Designing a Minibinder Against Ribonuclease H

The target is ribonuclease H from a Bacillota bacterium.

Target sequence: MRGVSIYCDGGVRGNGKENNLGAWAYTVEIDRDLYSNSKVVINTTNNIMEMTACIEALKSLDDYDLQVTIQTDSSYLLQGATNWIINWKKNDWMRGVNKDQPVLNKELWQELDELCSKFAKVEWVKIKGHSGNHGNELVDAMVNKVMDEYLEKEGGLNVN

Starting binder, 89 residues: MIIVVQTFNIVDRDDGEELAVITLRLFSDGSVNFSLKLGERGREEEFRRETRRRAVRRLRRVLRNQPADTARDRRVRRAIEDAIDLLRR

Co-folded model of the target and the binder:
């Protein structure tokens, strides 16, 4: 069974503000290829960007006879995917004292769960930030680069 | 002003060769820049300052001409599809 290594990252500038700027990025190492993707998203959250990066990486794979290793520094993504999701599924994706409110980001969690179920094995690894891991450093740089490019104005800067 | 940026690339892990680079930029005036380069001797496509509608039409043509024989081919196709989806939203 072949191994696939995924690094995913997301971030937001102006967190909590309207029309904030976010981005997600992933890298996938499979066979001889390292491929990557990144995208800017307006008016979002750190957690949504972290989840979206992972979802998009999993969607990019077209072979399900794989052991997929997902590296993230997001406690939210890791805890949700490896722990909280167990009870969420038992409780029909409801939360709160009376189980009367849907789980936050329910649709994204459902999509992630469905995607993960397609692969032969999915392993989650918590990375320590800035530990010299090149994959993690690459995705962090990609998130910042695409947001920096978004903030630049075409034709130099008529803006200041 | 750029208001959306999406980039995709593929690199050979052993020698660092860029095998595919695809970039889409949407600007505040509604214009679109796109570039695709599939390695040293591969296909190159580029257009600048297209409207969103014309950009989608050109991207669909780029997609029709992209093979689907290998996993790498299919990843390139997906990146083109993502660019189309971004412009349609």
């Amino acid at each position: 069974m072949r191994g696939v290594s995924i690094y995913c990252d997301g971030g937001v500038r102006g967190n909590g503000k309207e029309n904030n700027l976010g981005a997600w990025a992933y890298t996938v190492e499979i066979d001889r290829d390292l491929y990557s993707n990144s995208k800017v998203v307006i008016n979002t959250t750190n957690n949504i960007m972290e989840m979206t990066a992972c979802i998009e990486a999993l969607k990019s794979l077209d072979d399900y006879d794989l052991q997929v290793t997902i590296q993230t520094d997001s406690s939210y993504l890791l805890q949700g995917a490896t722990n909280w999701i167990i009870n969420w599924k038992k409780n029909d994706w409801m939360r709160g004292v009376n189980k009367d409110q849907p789980v936050l980001n329910k649709e994204l969690w459902q999509e992630l769960d469905e995607l993960c179920s397609k692969f032969a094995k999915v392993e989650w690894v918590k990375i320590k930030g800035h530990s010299g891991n090149h994959g993690n450093e690459l995705v962090d740089a990609m998130v910042n680069k695409v947001m920096d490019e978004y903030l630049e104005k075409e034709g130099g800067l008529n803006v200041n | 002003m750029i208001i959306v940026v999406q980039t995709f690339n593929i690199v050979d892990r052993d020698d660092g060769e860029e095998l595919a680079v695809i970039t889409l930029r949407l600007f505040s005036d509604g214009s679109v820049n796109f570039s695709l380069k599939l390695g040293e001797r591969g296909r190159e496509e580029e257009f600048r300052r297209e409207t969103r509608r014309r950009a989608v039409r050109r991207l669909r043509r780029v997609l029709r001409n992209q093979p689907a024989d290998t996993a790498r081919d299919r990843r390139v196709r997906r990146a083109i599809e993502d660019a189309i989806d971004l412009l349609r939203r």

The structures and the effects described here all come from a prediction model, and no experiment has confirmed them.

Round 1. The swaps are N9S and V11R, both on the binder's first strand, and together they make a better predicted binder. Asn9 pairs with the target's Ser36 backbone to backbone and adds a side-chain hydrogen bond; Ser9 keeps only the backbone pairing. At position 11 the backbone pairing with target Leu34 survives the change, and the new arginine also lies against the Leu34 side chain, which the valine does not. A likely reason is reach: arginine has a long carbon chain that can cover a leucine while its charge stays near water. The two swaps are not separated, so neither can claim the gain. Both are carried forward, and this design is the new incumbent.

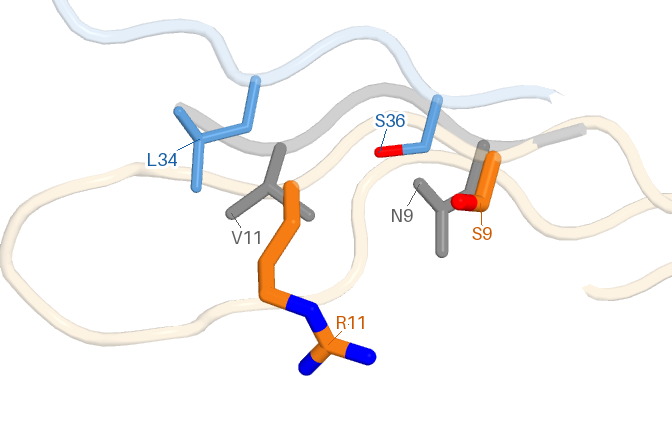
Close-up of V11R and N9S with target residues Leu34 and Ser36; the old side chains are gray, the new ones orange and the target's residues blue. These views use one predicted model apiece and draw its polar contacts as dashes; the description keeps to bonds found in a majority of the models.

Round 2. L19K on the binder's second strand is paired with R72K on its second helix, and the result ranks worse than the incumbent. Leu19 only grazes target Asp33, whereas Lys19 forms a salt bridge with it. Arg72, however, already holds that same aspartate through a salt bridge and close packing, and Lys72 has no lasting contact with the target. The pair therefore moves the charge partner of Asp33 from one binder position to another. Lysine's shorter reach and smaller charged group may explain why it does not replace the arginine. The incumbent stays.

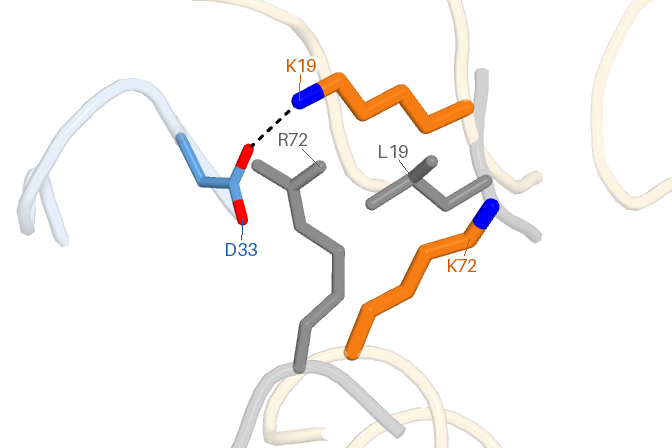
Close-up of R72K and L19K with target residue Asp33, the old binder laid onto the new pose.

Round 3. Two first-strand swaps, V5R and F8Y, give a poorer predicted binder. Val5 pairs with the backbone of target Val40 and nestles among Val40, Val146 and Tyr150. Arg5 keeps the pairing and gains a salt bridge to target Glu149, but it loses Tyr150. Tyr8 still rests on target Asn37, as Phe8 does, and reaches Tyr35 as well. On contacts alone the variant looks busy, so the drop probably reflects the cost of placing a charged side chain in a largely greasy pocket. The incumbent is unchanged.

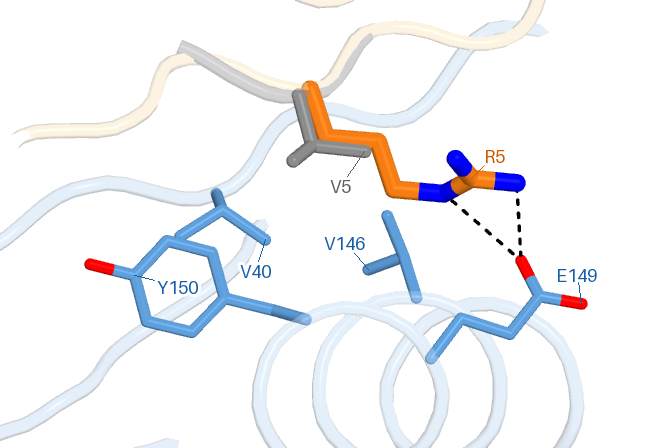
Close-up of V5R with target residues Val40, Val146, Glu149 and Tyr150.

Round 4. R11Y and R13Y replace two arginines near the end of the first strand, and the modelled interaction becomes far weaker. Tyr11 reproduces what Arg11 does, pairing with the backbone of target Leu34 and covering its side chain. Position 13, in the loop that follows, changes much more. Arg13 forms a salt bridge with target Glu29, a side-chain hydrogen bond to the backbone of Asp31 and a backbone pairing with Arg32; Tyr13 keeps only the packing against Glu29, Arg32 and Leu34. The neighboring binder Asp12 also loses its salt bridge to target Arg32. The missing positive charge opposite Glu29 is the likeliest cause, although the swaps were made together. The incumbent holds.

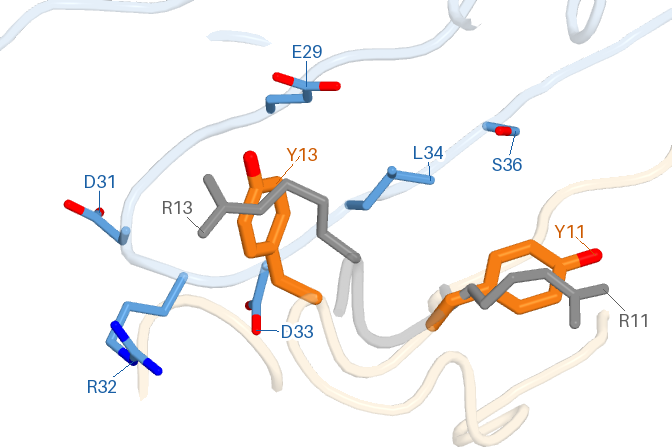
Close-up of R13Y and R11Y with target residues Glu29, Asp31, Arg32, Asp33, Leu34 and Ser36.

Round 5. On the second helix, R78I and D82E are predicted to be damaging when combined. The side chain of Arg78 hydrogen-bonds to the backbone of target Ser60 and rests against that residue, while Ile78 hardly meets it. Asp82 hydrogen-bonds to target Tyr35; the longer Glu82 hydrogen-bonds to Asn37 instead and comes close to Glu56, another negative charge. Isoleucine cannot make a side-chain hydrogen bond, which may account for part of the loss. The incumbent carries on.

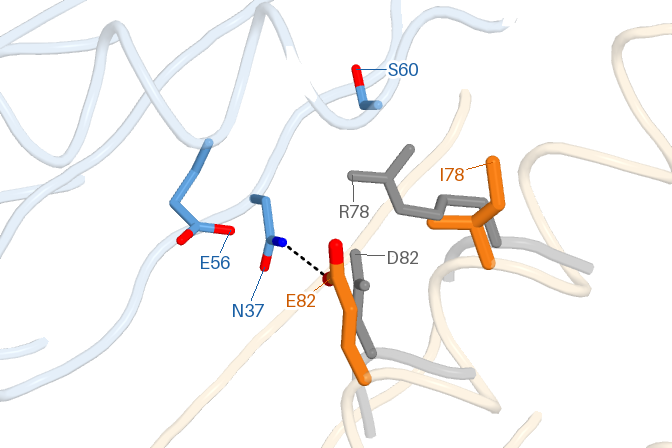
Close-up of R78I and D82E with target residues Asn37, Glu56 and Ser60, the old binder laid onto the new pose.

Round 6. T7H and R72H bring in two histidines, and the design ranks far worse. His7 keeps the backbone pairing of Thr7 with target Ser38 and adds a hydrogen bond to Glu149 and packing against Val146. His72 gives up the salt bridge to target Asp33 and only brushes past it. Nearby, binder Val5 loses Tyr150 and binder Gln6 loses Lys39. Histidine is shorter than arginine and is often uncharged near neutral pH, so it is probably a weak partner for Asp33. How much of the fall belongs to position 7 cannot be told. The incumbent remains.

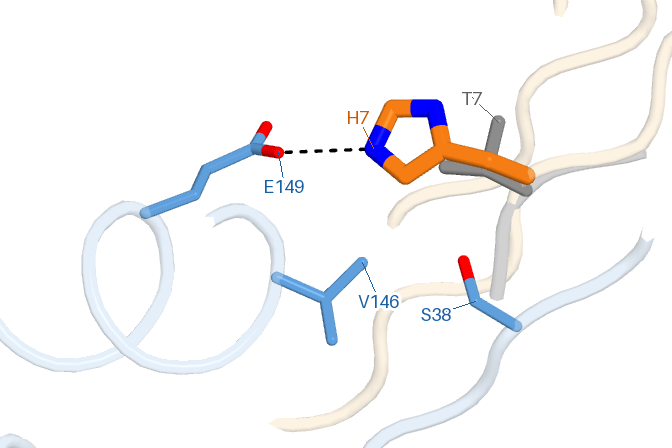
Close-up of T7H with target residues Ser38, Val146 and Glu149.

Round 7. S9R on the first strand and R72D on the second helix make a far poorer predicted binder. The model does not settle on a reliable placement for this variant, so its contacts cannot be read. In the incumbent, Ser9 pairs with the backbone of target Ser36, and Arg72 forms its salt bridge with target Asp33. An aspartate at 72 would face another aspartate, and that reversal of charge is a plausible source of trouble. The incumbent stands.

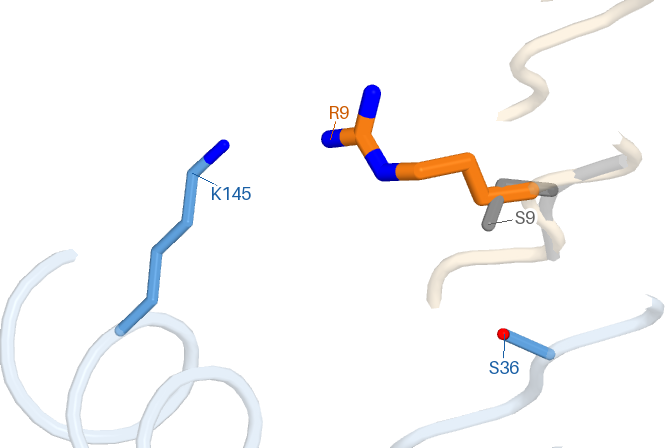
Close-up of S9R with target residues Ser36 and Lys145, the variant laid onto the earlier design's pose.

Round 8. T7E is now joined to R72D, and again the modelled interaction gets much weaker. Glu7 keeps the backbone pairing with target Ser38 and finds a salt bridge with Lys145, but it also sits near the negative charge of Glu149. This time the pose can be read at 72, where Asp72 lies close to target Asp33 and the salt bridge made by Arg72 is gone. Repulsion between like charges, at one or both positions, fits the result. The incumbent is kept.

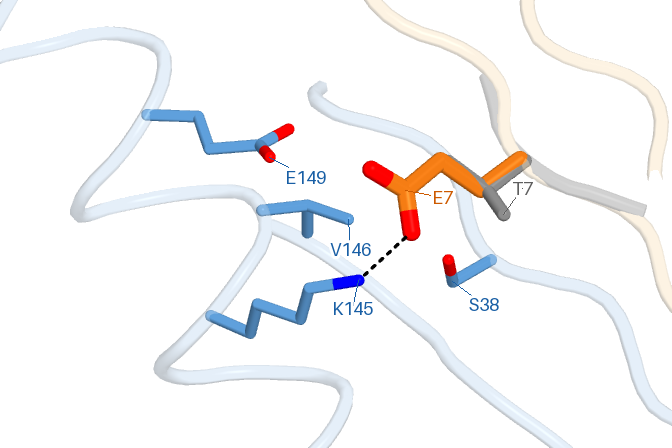
Close-up of T7E with target residues Ser38, Lys145, Val146 and Glu149.

Round 9. F8W and I10V, both on the first strand, are predicted to be advantageous together. Trp8 covers target Asn37 just as Phe8 does. Val10 stays against target Tyr35 and also touches Asp33. Farther away, the backbone of binder Ile2 gains a hydrogen bond to target Glu154, while binder Arg25 loses its salt bridge to that glutamate. These changes are small and partly offset one another, so the contacts explain the gain only loosely; the broader aromatic surface of tryptophan may contribute. Both swaps are carried forward in a new incumbent.

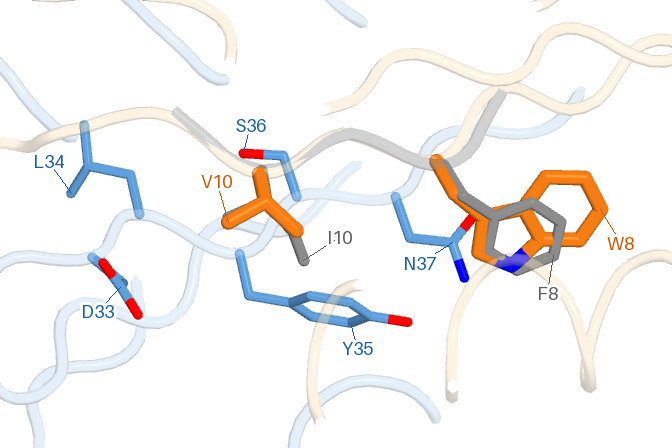
Close-up of I10V and F8W with target residues Asp33, Leu34, Tyr35, Ser36 and Asn37.

Round 10. V5G and Q6K, neighbors on the first strand, rank far worse than the new incumbent. The placement is too uncertain for new contacts to be described. What is at stake is clear from the incumbent: Val5 pairs with target Val40 and fills the space beside Val40, Val146 and Tyr150, while Gln6 hydrogen-bonds to target Asn37 and lies along Lys39. Glycine has no side chain to fill that greasy space, a probable part of the loss, though the share due to Lys6 is unknown. The incumbent is retained.

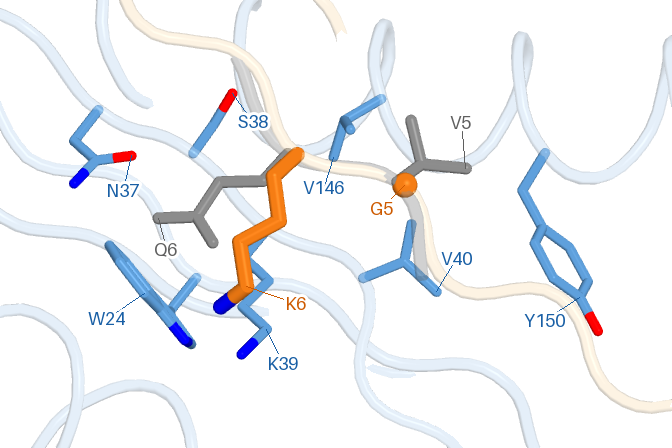
Close-up of V5G and Q6K with target residues Trp24, Asn37, Ser38, Lys39, Val40, Val146 and Tyr150, the variant laid onto the earlier design's pose.

Round 11. Q6W and S9N come next, the second returning position 9 to its starting residue, and the pair is predicted to be strongly damaging. Once more the model offers no dependable pose. Gln6 in the incumbent combines a hydrogen bond to target Asn37 with packing along Lys39. Tryptophan is much bulkier and lacks glutamine's amide group, so it may not fit that mixed role. This remains a guess, because the swap at 9 was made at the same time. The incumbent does not change.

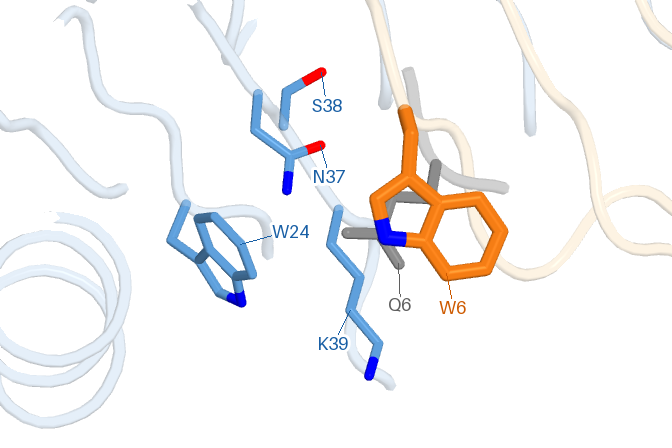
Close-up of Q6W with target residues Trp24, Asn37, Ser38 and Lys39.

Round 12. S9L on the first strand and R75K on the second helix yield a far poorer predicted binder. Leu9 keeps the backbone pairing with target Ser36 and leans on that residue. The larger change is on the helix: Arg75 forms salt bridges with target Asp31 and Asp33 and packs against Ile30, but Lys75 loses all of these and rests on Tyr35. Lysine carries the same charge on a shorter chain, so limited reach is a reasonable explanation. A greasy leucine facing a polar serine may not help either. The incumbent survives.

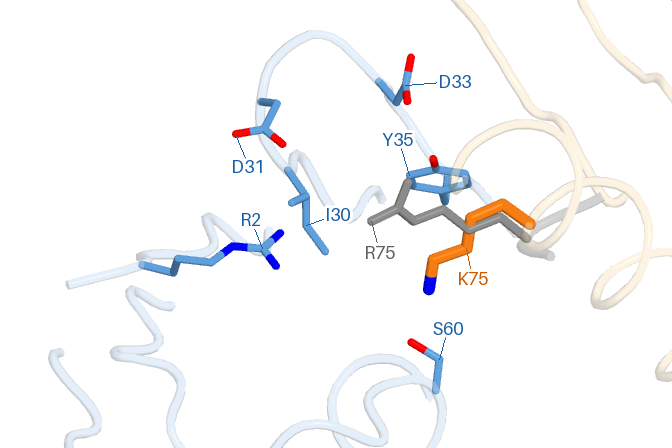
Close-up of R75K with target residues Arg2, Ile30, Asp31, Asp33, Tyr35 and Ser60.

Round 13. I2K and V4T, at the start of the binder, make the modelled interaction stronger. Ile2 packs against target Tyr150, Lys153 and Glu154, with a backbone hydrogen bond to Glu154. The side chain of Lys2 instead hydrogen-bonds to the backbone of target Glu149 and Tyr150, its own backbone bonds to Tyr150, and it packs against Tyr150 and Gly155. Val4 hardly meets target Lys39, whereas the side chain of Thr4 hydrogen-bonds to the backbone of Val40. Both new side chains can bond to exposed backbone where the old ones could not, which probably favors the pair. Both go forward, giving another new incumbent.

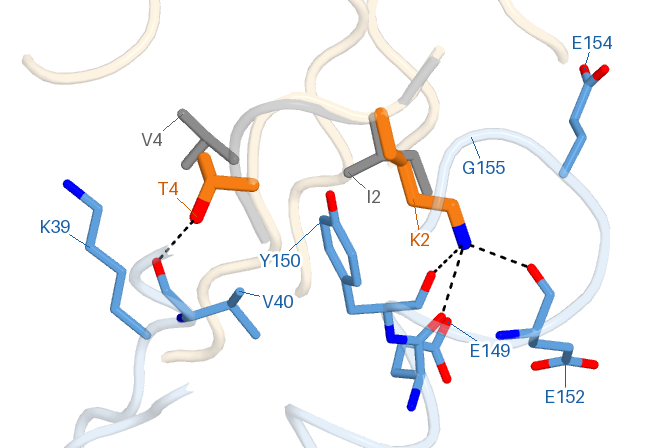
Close-up of I2K and V4T with target residues Lys39, Val40, Glu149, Tyr150, Glu152, Glu154 and Gly155.

Round 14. I3S on the first strand and R72T on the second helix rank worse together. Position 3 has little to lose: Ile3 skims target Ile42 and Tyr150, and Ser3 skims only Tyr150. Thr72 still packs against target Asp33 and hydrogen-bonds to it, but the salt bridge made by Arg72 is gone. The hydrogen bonds of binder Lys2 to target Glu149 and Tyr150 disappear too. An uncharged threonine is likely a weaker partner for an aspartate than arginine is. The incumbent stays in place.

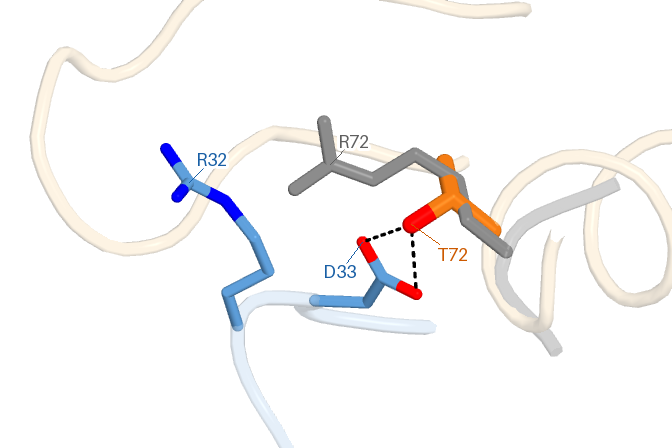
Close-up of R72T with target residues Arg32 and Asp33.

Round 15. D12Q at the end of the first strand and A79L on the second helix leave a far weaker modelled interaction. Asp12 forms a salt bridge with target Arg32; Gln12 loses it and merely skirts Asp33. Ala79 lightly touches target Tyr35, and Leu79 has no lasting contact. The whole pose shifts, and binder Lys2 again loses its hydrogen bonds to Glu149 and Tyr150. Removing the negative charge opposite Arg32 is a sensible suspect, but the shift makes the cause hard to assign. The incumbent is not replaced.

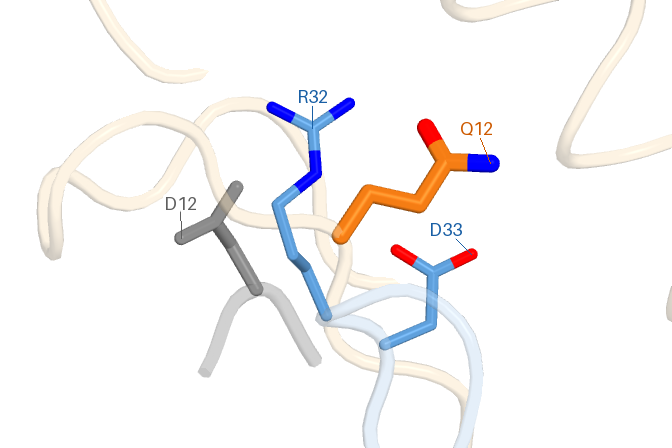
Close-up of D12Q with target residues Arg32 and Asp33.

The overall best is therefore the design from round 13, which ranks far better than the starting binder. It carries six changes: I2K, V4T, F8W, N9S, I10V and V11R.

Final binder: MKITVQTWSVRDRDDGEELAVITLRLFSDGSVNFSLKLGERGREEEFRRETRRRAVRRLRRVLRNQPADTARDRRVRRAIEDAIDLLRR

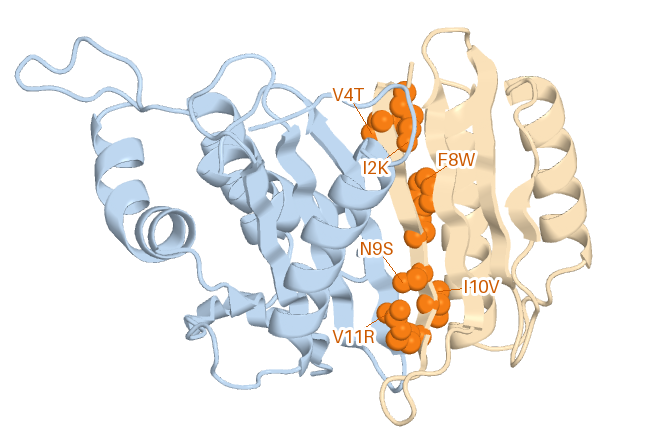
The whole final complex, with the target pale blue, the binder pale orange and the side chains that differ from the start shown as orange spheres.

What this target wants, according to the predictions, is a binder strand laid along its own strand from Leu34 to Val40, with charged groups placed at the end of that strand and on a helix. Binder positions 5, 7, 9 and 11 supply the backbone pairing. Position 5 favors a greasy side chain such as valine, facing target Val146 and Tyr150; arginine and glycine both appear in losing pairs. Position 6 suits glutamine, and position 7 a small threonine. Serine is the favored choice at 9, where arginine, leucine and a return to asparagine all sit in much weaker designs. Tryptophan at 8, valine at 10 and arginine at 11 belong to winning pairs, so their separate worth is unproven. The same caution applies to Lys2 and Thr4, whose side chains reach the target's backbone.

Charge matters most around target residues 29 to 33. The predictions favor Asp12 opposite Arg32, Arg13 opposite Glu29, and Arg72 and Arg75 near Asp33. Position 72 is the most thoroughly tested: lysine, histidine, aspartate and threonine all come out worse there, though always alongside another swap. Arg78, next to Ser60, also looks worth keeping. The things to avoid are negative charge facing Asp33, shorter or neutral stand-ins for the helix arginines, and charged or missing side chains in the greasy pocket at position 5.